# Side-chain replacements in an antibody Fv against ribosomal protein uL30

The target is large ribosomal subunit protein uL30 from Micrococcus luteus.

Target sequence: MFESTRKNIQPSDATLVITQTRGVTGSKQNHRDTLRSLGLKRIGHQVTRKADAVTVGMVNTVPHLVSVEEVNNG

Starting Fv, with heavy (HC) and light (LC) chains each numbered sequentially: VH: QVQLVQSGAEVKKPGASVKVSCKAFGYTFTEYLIHWVRQAPGQGLEWVGWISAFGGLTRYAQKFQGRVTMTRDTSISTAYMELSRLRSDDTAVYYCARNETTSDVPMDSWGQGTMVTVSS VL: DIQMTQSPSSVSASVGDRVTIACQASQYIEDNLNWYQQRPGKAPQLLIYAASTLFSGVPSRFSGSGSGTDFTLTINSLQPEDFATYYCQQEGELPWTFGGGTKLEIK

The predicted pose of the binder on its target:
């Protein structure tokens, strides 16, 4: 089973791809609510967001449940 | 018509590597994860891992960590799985399958499979 | 890892029969359970997801039930094309894992 404790990210102008990589069974309600607020309902779901302060706050609340990738405009 | 078309059968010796391709048709490749699932002859199904076509995020089953690399080329809608340091128990049919990253529907379309035979 | 125990490993049945296949998860997975059909020499095909939701185009004689750890696939009025191997698969936690399969054979 893969899990990575990701370092906290900071707000920026970057675009983030946020992927749910762990299930929510047994998680506290605020973690479940945070995933809902991000729009993530199942393992493998992805959302694309600007790295604004609100989004970064949500992602940093659930670093054990999501993976975050910065997307480069090629 | 949604279709995943995989590369042809491979015969390899122990210690070699194999790279299988999976080309997607008929849908927006970047909206999907591509999974790899294998099946040894006469056996059940075993998940190897996934790659997100957008962004390239990968996750591998622990038993393959360090031996498998999944990549994709979005310009040709193609995913790849490379398995290194092959051994006889890697002999299997390897399938790719897609699942949309915003949908509740899981692996809803599968490639035809690629037989990889590892023998001395 | 979540172990999926599927039973029976094989079943012989006749056209028109009702067949029930069981799948048990080693830990709670809510309704994160899928069923696949694999005909000989073919790739698996999705039948049911979220324990009970019929995938598009799948005949209504297929149904799924259960939640938590215990799940059932039911085929009502078995047809000749239903003779295949059936797999359950969990999506409760990575790595995704499959049951050992149930081979449905013509009697």
């Amino acid at each position: 089973m893969f899990e990575s404790t990701r370092k906290n990210i900071q707000p920026s102008d970057a675009t983030l791809v946020i992927t749910q990589t762990r299930g929510v069974t047994g998680s506290k309600q605020n973690h479940r609510d945070t995933l809902r607020s991000l729009g993530l309902k199942r393992i493998g779901h992805q959302v694309t967001r600007k790295a604004d302060a609100v989004t970064v706050g949500m992602v940093n609340t659930v670093p054990h449940l999501v993976s975050v990738e910065e997307v480069n405009n090629g | 018509q949604v279709q995943l078309v995989q590369s042809g059968a491979e015969v390899k010796k122990p210690g070699a590597s194999v790279k299988v391709s999976c080309k997607a048709f008929g849908y927006t490749f970047t909206e999907y994860l591509i999974h790899w699932v294998r099946q040894a002859p006469g056996q059940g199904l075993e998940w190897v891992g996934w790659i997100s076509a957008f962004g390239g995020l990968t996750r591998y089953a622990q038993k393959f960590q360090g031996r498998v690399t999944m990549t994709r080329d979005t310009s040709i809608s193609t995913a790849y799985m490379e398995l290194s340091r092959l051994r006889s128990d890697d002999t299997a049919v390897y399938y790719c399958a897609r699942n949309e990253t915003t949908s509740d529907v899981p692996m809803d379309s599968w490639g035809q499979g690629t037989m990889v035979t590892v023998s001395s | 890892d979540i172990q999926m125990t599927q039973s029976p490993s094989s079943v012989s049945a006749s056209v028109g029969d009702r067949v029930t296949i069981a799948c048990q998860a080693s830990q709670y997975i809510e309704d994160n359970l899928n069923w696949y059909q694999q005909r000989p020499g073919k790739a698996p095909q999705l039948l049911i997801y979220a324990a009970s939701t019929l995938f598009s185009g799948v005949p209504s004689r297929f149904s799924g039930s259960g939640s938590g750890t215990d799940f059932t696939l039911t085929i009502n009025s078995l047809q000749p094309e239903d003779f295949a191997t059936y797999y359950c698969q969990q999506e409760g936690e990575l790595p995704w894992t499959f049951g050992g399969g149930t081979k449905l054979e013509i009697k």

All structures and binding effects described here are predictions from a model, and none is an experimental finding.

Mutant 1. In our computational screen, LC p.Gly92Lys is predicted to weaken binding relative to the starting design, our first reference. The glycine, in CDR-L3, only grazes target Gly23 and Ile43. Lysine adds a hydrogen bond to target Thr25, but its neighbour LC Glu93 loses both its packing and its salt bridge with target Arg22, and HC contacts shift too. A positive charge beside that ion pair may cost more than the new bond returns. The reference keeps glycine.

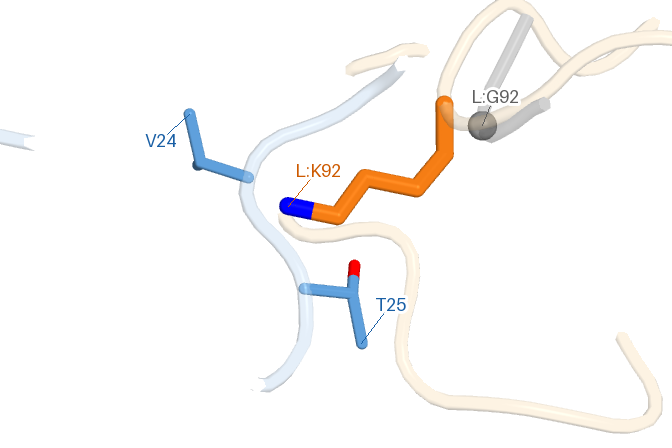
LC p.Gly92Lys near target Val24 and Thr25, with the old residue in gray, the new side chain in orange and target residues in blue. Only one of the repeated predictions is pictured each time, with dashes for its possible hydrogen bonds; only those that persist from model to model count as bonds in the text.

Mutant 2. What HC p.Gly55Thr, HC p.Glu100Pro and LC p.Asn32Phe together produce is tighter predicted binding. None of the old residues has a steady target contact. In CDR-H2, Thr55 now lies against target Val17 and Glu69 and hydrogen-bonds to the latter, while in CDR-L1, Phe32 rests on target Arg42. Pro100, in CDR-H3, makes no lasting contact, and HC Trp50 loses its packing on target Ile43 and Gly44. The new contacts plausibly explain the gain, though no single replacement can take the credit. This mutant becomes the reference.

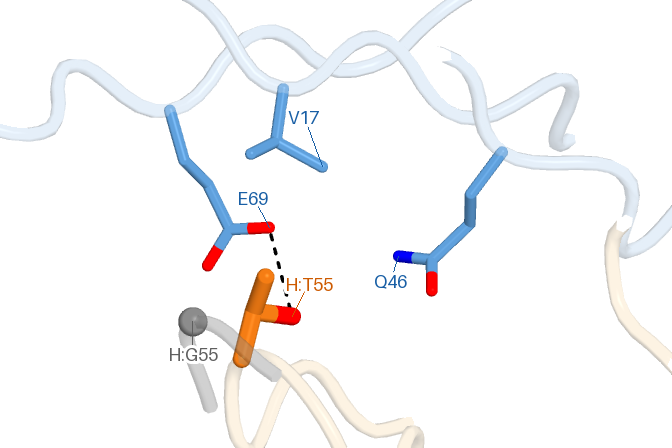
HC p.Gly55Thr with target Val17, Gln46 and Glu69.

Mutant 3. Predicted binding verdict for HC p.Thr55Asn, HC p.Thr102Val and HC p.Ser103Thr: steady. Asn55 hydrogen-bonds to target Gln46 as well as Glu69 but gives up threonine's packing, perhaps an even trade. In CDR-H3, position 102 still only brushes target His45 and Gln46, and position 103 keeps its backbone hydrogen bond to His45. None of these replacements is carried forward.

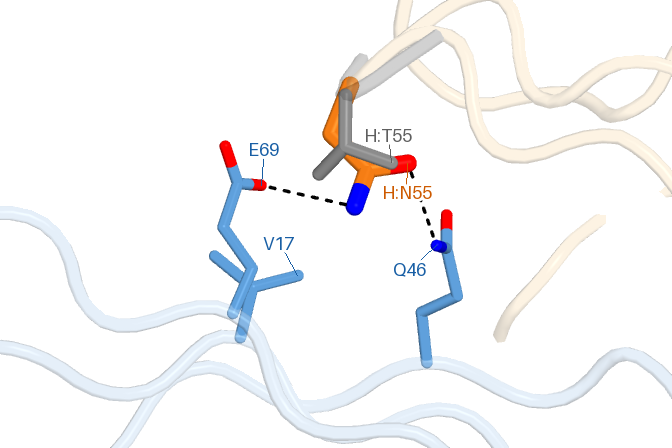
HC p.Thr55Asn beside target Val17, Gln46 and Glu69.

Mutant 4. In our screen, HC p.Thr101Ile is predicted to weaken binding slightly. Both residues pack against target Gln46 and pair with it backbone to backbone, so the local contacts do not explain the dip. Elsewhere, HC Thr55 gains a hydrogen bond to target Gln46 and LC Glu30 loses one to target Thr25. The reference stands.

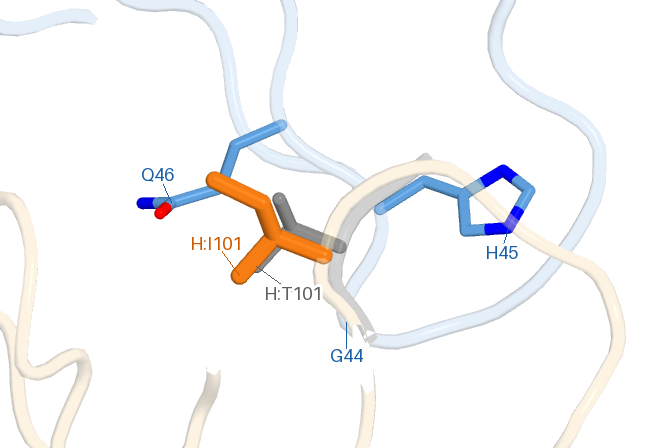
HC p.Thr101Ile with target Gly44, His45 and Gln46.

Mutant 5. What LC p.Phe32Asp produces in the model is far weaker binding. The aromatic ring lies against target Arg42, whereas aspartate finds no steady contact despite carrying the opposite charge to arginine. LC Tyr28 also comes off target Thr25, HC Thr55 loses its hydrogen bond to target Glu69, and HC Arg59 ends up near the like-charged target Arg22. Arginine offers a flat surface as well as a charge, and this position seems to need a side chain that can reach and cover it. Phenylalanine stays.

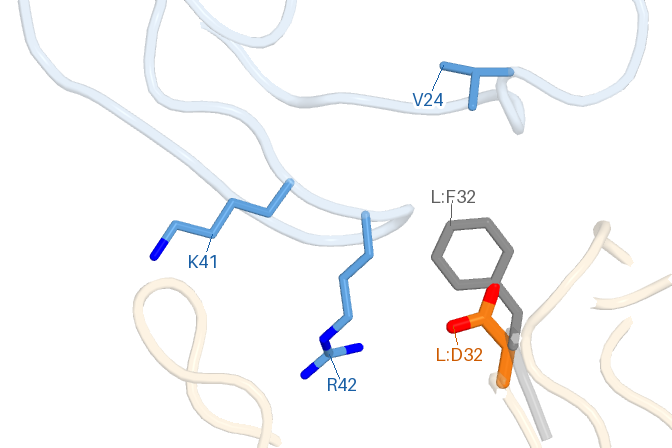
LC p.Phe32Asp with target Val24, Lys41 and Arg42.

Mutant 6. Computed binding verdict for HC p.Thr55Gln, HC p.Asp104Glu and LC p.Phe32Leu: much worse. Gln55 adds hydrogen bonds to target Thr19 and Gln46, and Glu104 turns a glancing CDR-H3 contact into a salt bridge with target Lys41. Leu32, however, hardly reaches target Arg42. The hydrogen bonds from HC Ser52 to target Gln46 and from HC Ser103 to target His45 disappear, as does LC Tyr28's packing. Losing the ring would fit mutant 5, but the replacements cannot be separated here. All are dropped.

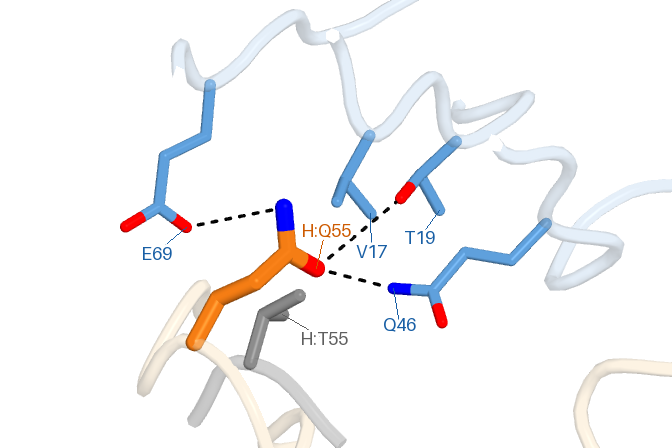
HC p.Thr55Gln among target Val17, Thr19, Gln46 and Glu69.

Mutant 7. Our screen predicts that HC p.Asn99Gln strengthens binding slightly. Asparagine at this CDR-H3 position has no steady partner on the target. Glutamine, one methylene longer, hydrogen-bonds to the backbone of target Ile43, which suggests that the amide needs the extra reach. HC Val105 also gains a backbone hydrogen bond to target Arg42, and HC Leu57 settles against target Glu69. This mutant is the new reference.

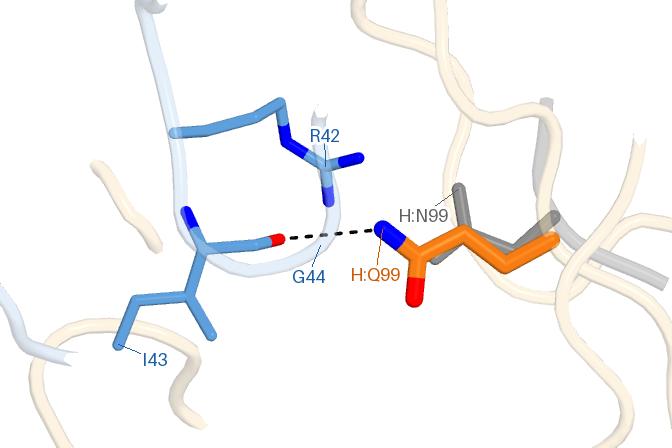
HC p.Asn99Gln with target Arg42, Ile43 and Gly44.

Mutant 8. What HC p.Phe54Tyr produces is essentially unaltered predicted binding. Either ring in this CDR-H2 position sits against target Val17, and the added hydroxyl finds no partner. Around target Arg42, HC Asp104 gains a salt bridge and a backbone hydrogen bond while LC Glu91 and HC Val105 lose theirs, changes that may cancel. The reference keeps phenylalanine.

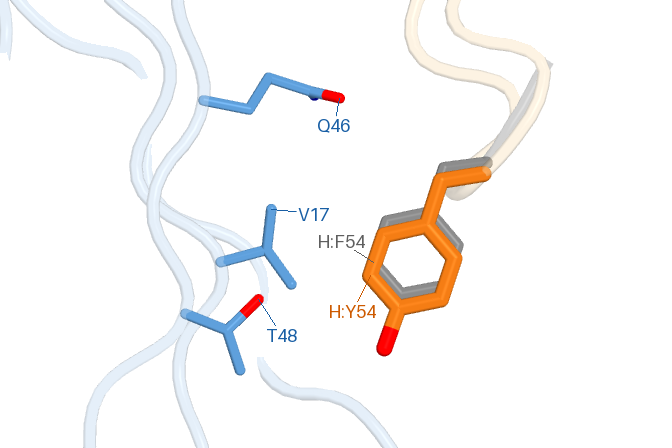
HC p.Phe54Tyr with target Val17, Gln46 and Thr48.

Mutant 9. Modelled binding verdict for HC p.Leu33Tyr, HC p.Pro106Asp and LC p.Ile29Tyr: much worse. In the reference, Leu33 of CDR-H1 rests on target Gly44, while HC Pro106 and LC Ile29 just skim target Arg42 and Thr25, respectively. The mutant cannot be placed reliably on the target, so there are no trustworthy new contacts to read. Bulky tyrosines might crowd the site, or losing proline might loosen CDR-H3, but both ideas are conjecture. The reference is unchanged.

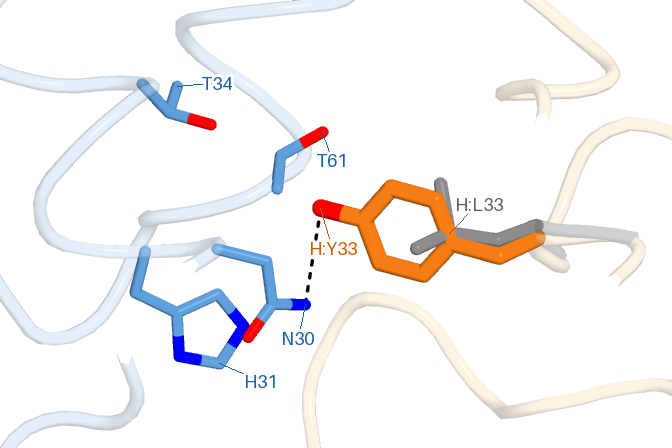
HC p.Leu33Tyr, with the reference overlaid on the mutant's pose and target Asn30, His31, Thr34 and Thr61 drawn.

Mutant 10. In our screen, HC p.Phe54Leu is predicted to leave binding about the same. Leucine covers target Val17 as phenylalanine does. Among the shifts elsewhere, HC Thr55 loses its hydrogen bond to target Glu69, and a backbone bond to target Arg42 passes from HC Val105 to Asp104. Together with the tyrosine result, this suggests that hydrophobic surface is enough at position 54, aromatic or not. The replacement is not kept.

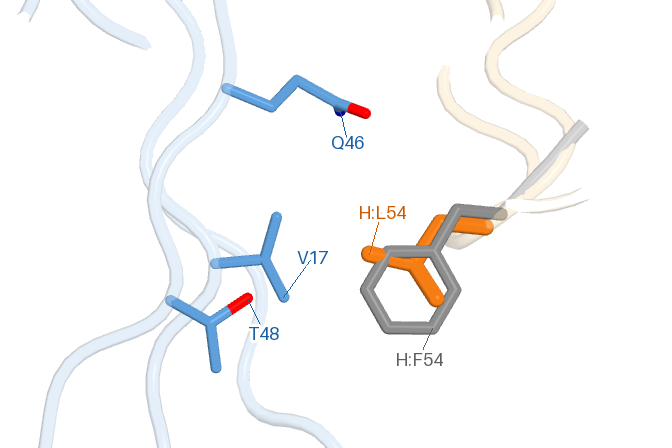
HC p.Phe54Leu beside target Val17, Gln46 and Thr48.

Mutant 11. What HC p.Thr101Phe, HC p.Ser103Tyr and HC p.Pro106His produce is little change in computed binding. Phe101 keeps the packing and backbone pairing with target Gln46, and Tyr103 keeps the backbone hydrogen bond to target His45. His106 lacks even proline's faint touch on target Arg42. This stretch of CDR-H3 probably accepts such large side chains because its hydrogen bonds rely on the main chain. The reference stays as it is.

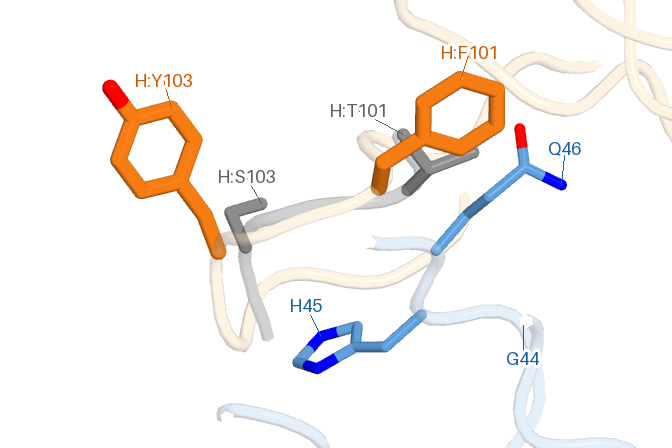
HC p.Thr101Phe and HC p.Ser103Tyr with target Gly44, His45 and Gln46.

Mutant 12. Predicted binding verdict for HC p.Thr55Arg: steady. Arginine retains the packing on target Val17 and Glu69, extends to Val71, and forms a salt bridge with Glu69 in place of threonine's hydrogen bond. Nearby, however, HC Leu57 comes away from target Ser67 and Glu69, and HC Arg59 moves from target Thr21 to Met1. The long side chain may gain only what its neighbours give up. Threonine stays.

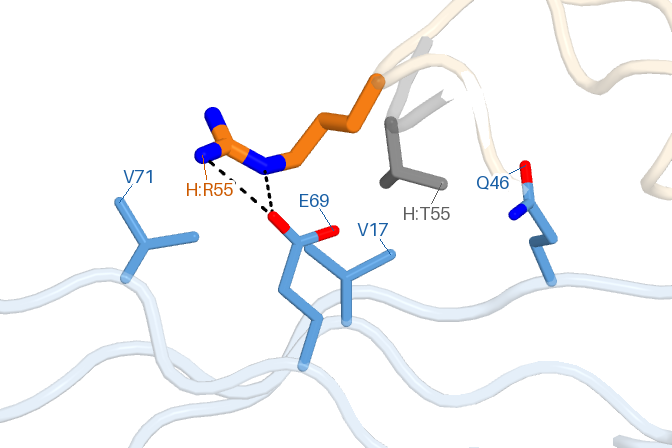
HC p.Thr55Arg with target Val17, Gln46, Glu69 and Val71.

Mutant 13. In our screen, LC p.Trp96Ile is predicted to strengthen binding slightly. The CDR-L3 tryptophan makes only marginal contact with target Ile43, and isoleucine makes none that lasts. The differences appear in CDR-H2, where Phe54 and Thr55 both pick up target Phe2 and Leu57 leaves target Glu69. The benefit therefore seems indirect, perhaps because a smaller side chain lets the Fv seat differently. This mutant becomes the reference.

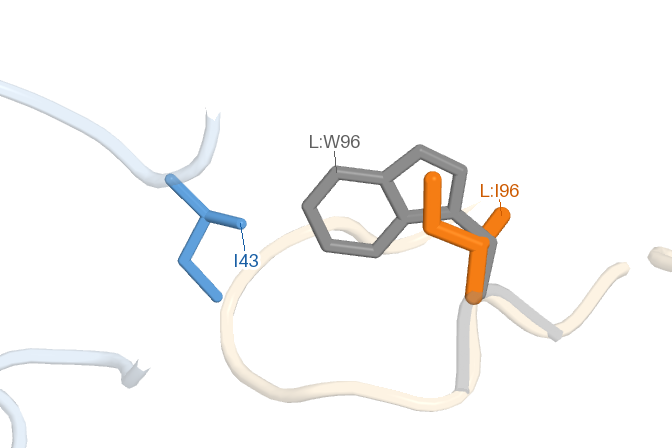
LC p.Trp96Ile with target Ile43.

Mutant 14. What HC p.Thr101Ser produces in the model is effectively unaltered binding. Serine preserves both the backbone pairing and the packing with target Gln46, and no other contact changes. Threonine's methyl group appears dispensable, consistent with a position that works mostly through its main chain. The reference retains threonine.

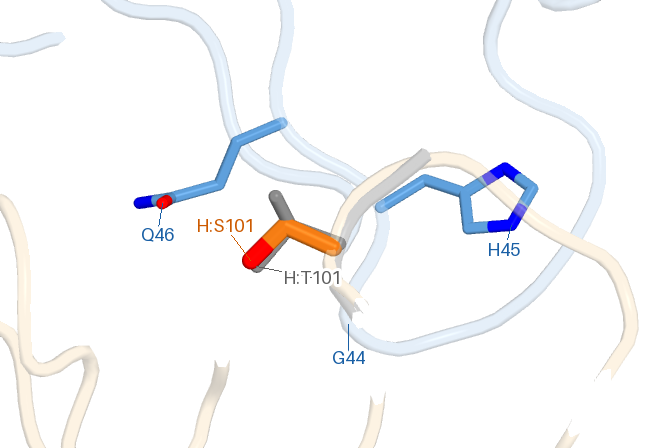
HC p.Thr101Ser beside target Gly44, His45 and Gln46.

Mutant 15. Computed binding verdict for LC p.Glu30Thr: steady. The CDR-L1 glutamate hydrogen-bonds to target Thr25 and forms a salt bridge with Arg32 on a target helix. Threonine does neither. Meanwhile, target Glu69 loses its hydrogen bond with HC Thr55 and regains packing from HC Leu57. The glutamate's contacts may be worth little overall, as often happens when water competes for polar groups. The replacement is not carried forward.

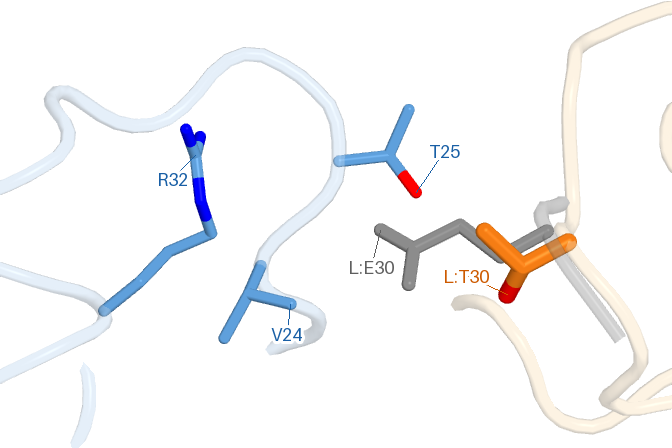
LC p.Glu30Thr with target Val24, Thr25 and Arg32.

The best design overall is mutant 13, which carries HC p.Gly55Thr, HC p.Asn99Gln, HC p.Glu100Pro, LC p.Asn32Phe and LC p.Trp96Ile. It is predicted to bind far better than the starting Fv, and its interface is modelled with confidence.

Final sequence: VH: QVQLVQSGAEVKKPGASVKVSCKAFGYTFTEYLIHWVRQAPGQGLEWVGWISAFTGLTRYAQKFQGRVTMTRDTSISTAYMELSRLRSDDTAVYYCARQPTTSDVPMDSWGQGTMVTVSS VL: DIQMTQSPSSVSASVGDRVTIACQASQYIEDFLNWYQQRPGKAPQLLIYAASTLFSGVPSRFSGSGSGTDFTLTINSLQPEDFATYYCQQEGELPITFGGGTKLEIK

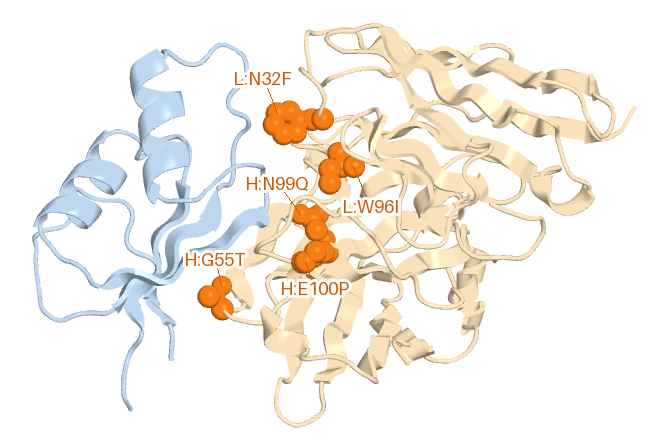
The whole final complex, with the target in pale blue, the binder in pale orange and the side chains that differ from the start as orange spheres.

The predictions favor a binder that holds the target's Arg42 and Ile43 loop with both chains. The clearest preference is for an aromatic ring at LC 32 against Arg42, alongside the salt bridge from LC Glu91. Glutamine at HC 99 adds a little by reaching the backbone of Ile43, a residue that LC Leu94 also packs against. At LC 96, isoleucine is slightly preferred to tryptophan. On another target loop, LC Glu93 pairs with Arg22 and LC Tyr28 covers Thr25. Neither is replaced directly, but each contact is lost in at least one mutant with weaker predicted binding.

Along the target's strands, the predictions allow more freedom. HC 54 takes an aromatic or aliphatic side chain against target Val17. HC 55 suits a residue that combines packing with a polar contact to target Glu69, with threonine and arginine faring alike. HC 101 and 103 hold target Gln46 and His45 through backbone hydrogen bonds and accept varied side chains, although isoleucine at 101 costs a little.

The predictions disfavor lysine at LC 92, aspartate at LC 32, and the combination of tyrosines at HC 33 and LC 29 with aspartate at HC 106. Leucine at LC 32 is also suspect, though it is seen only alongside other replacements. Against this target, an added hydrogen bond or salt bridge is no assurance of better predicted binding, especially when established contacts are lost along the way.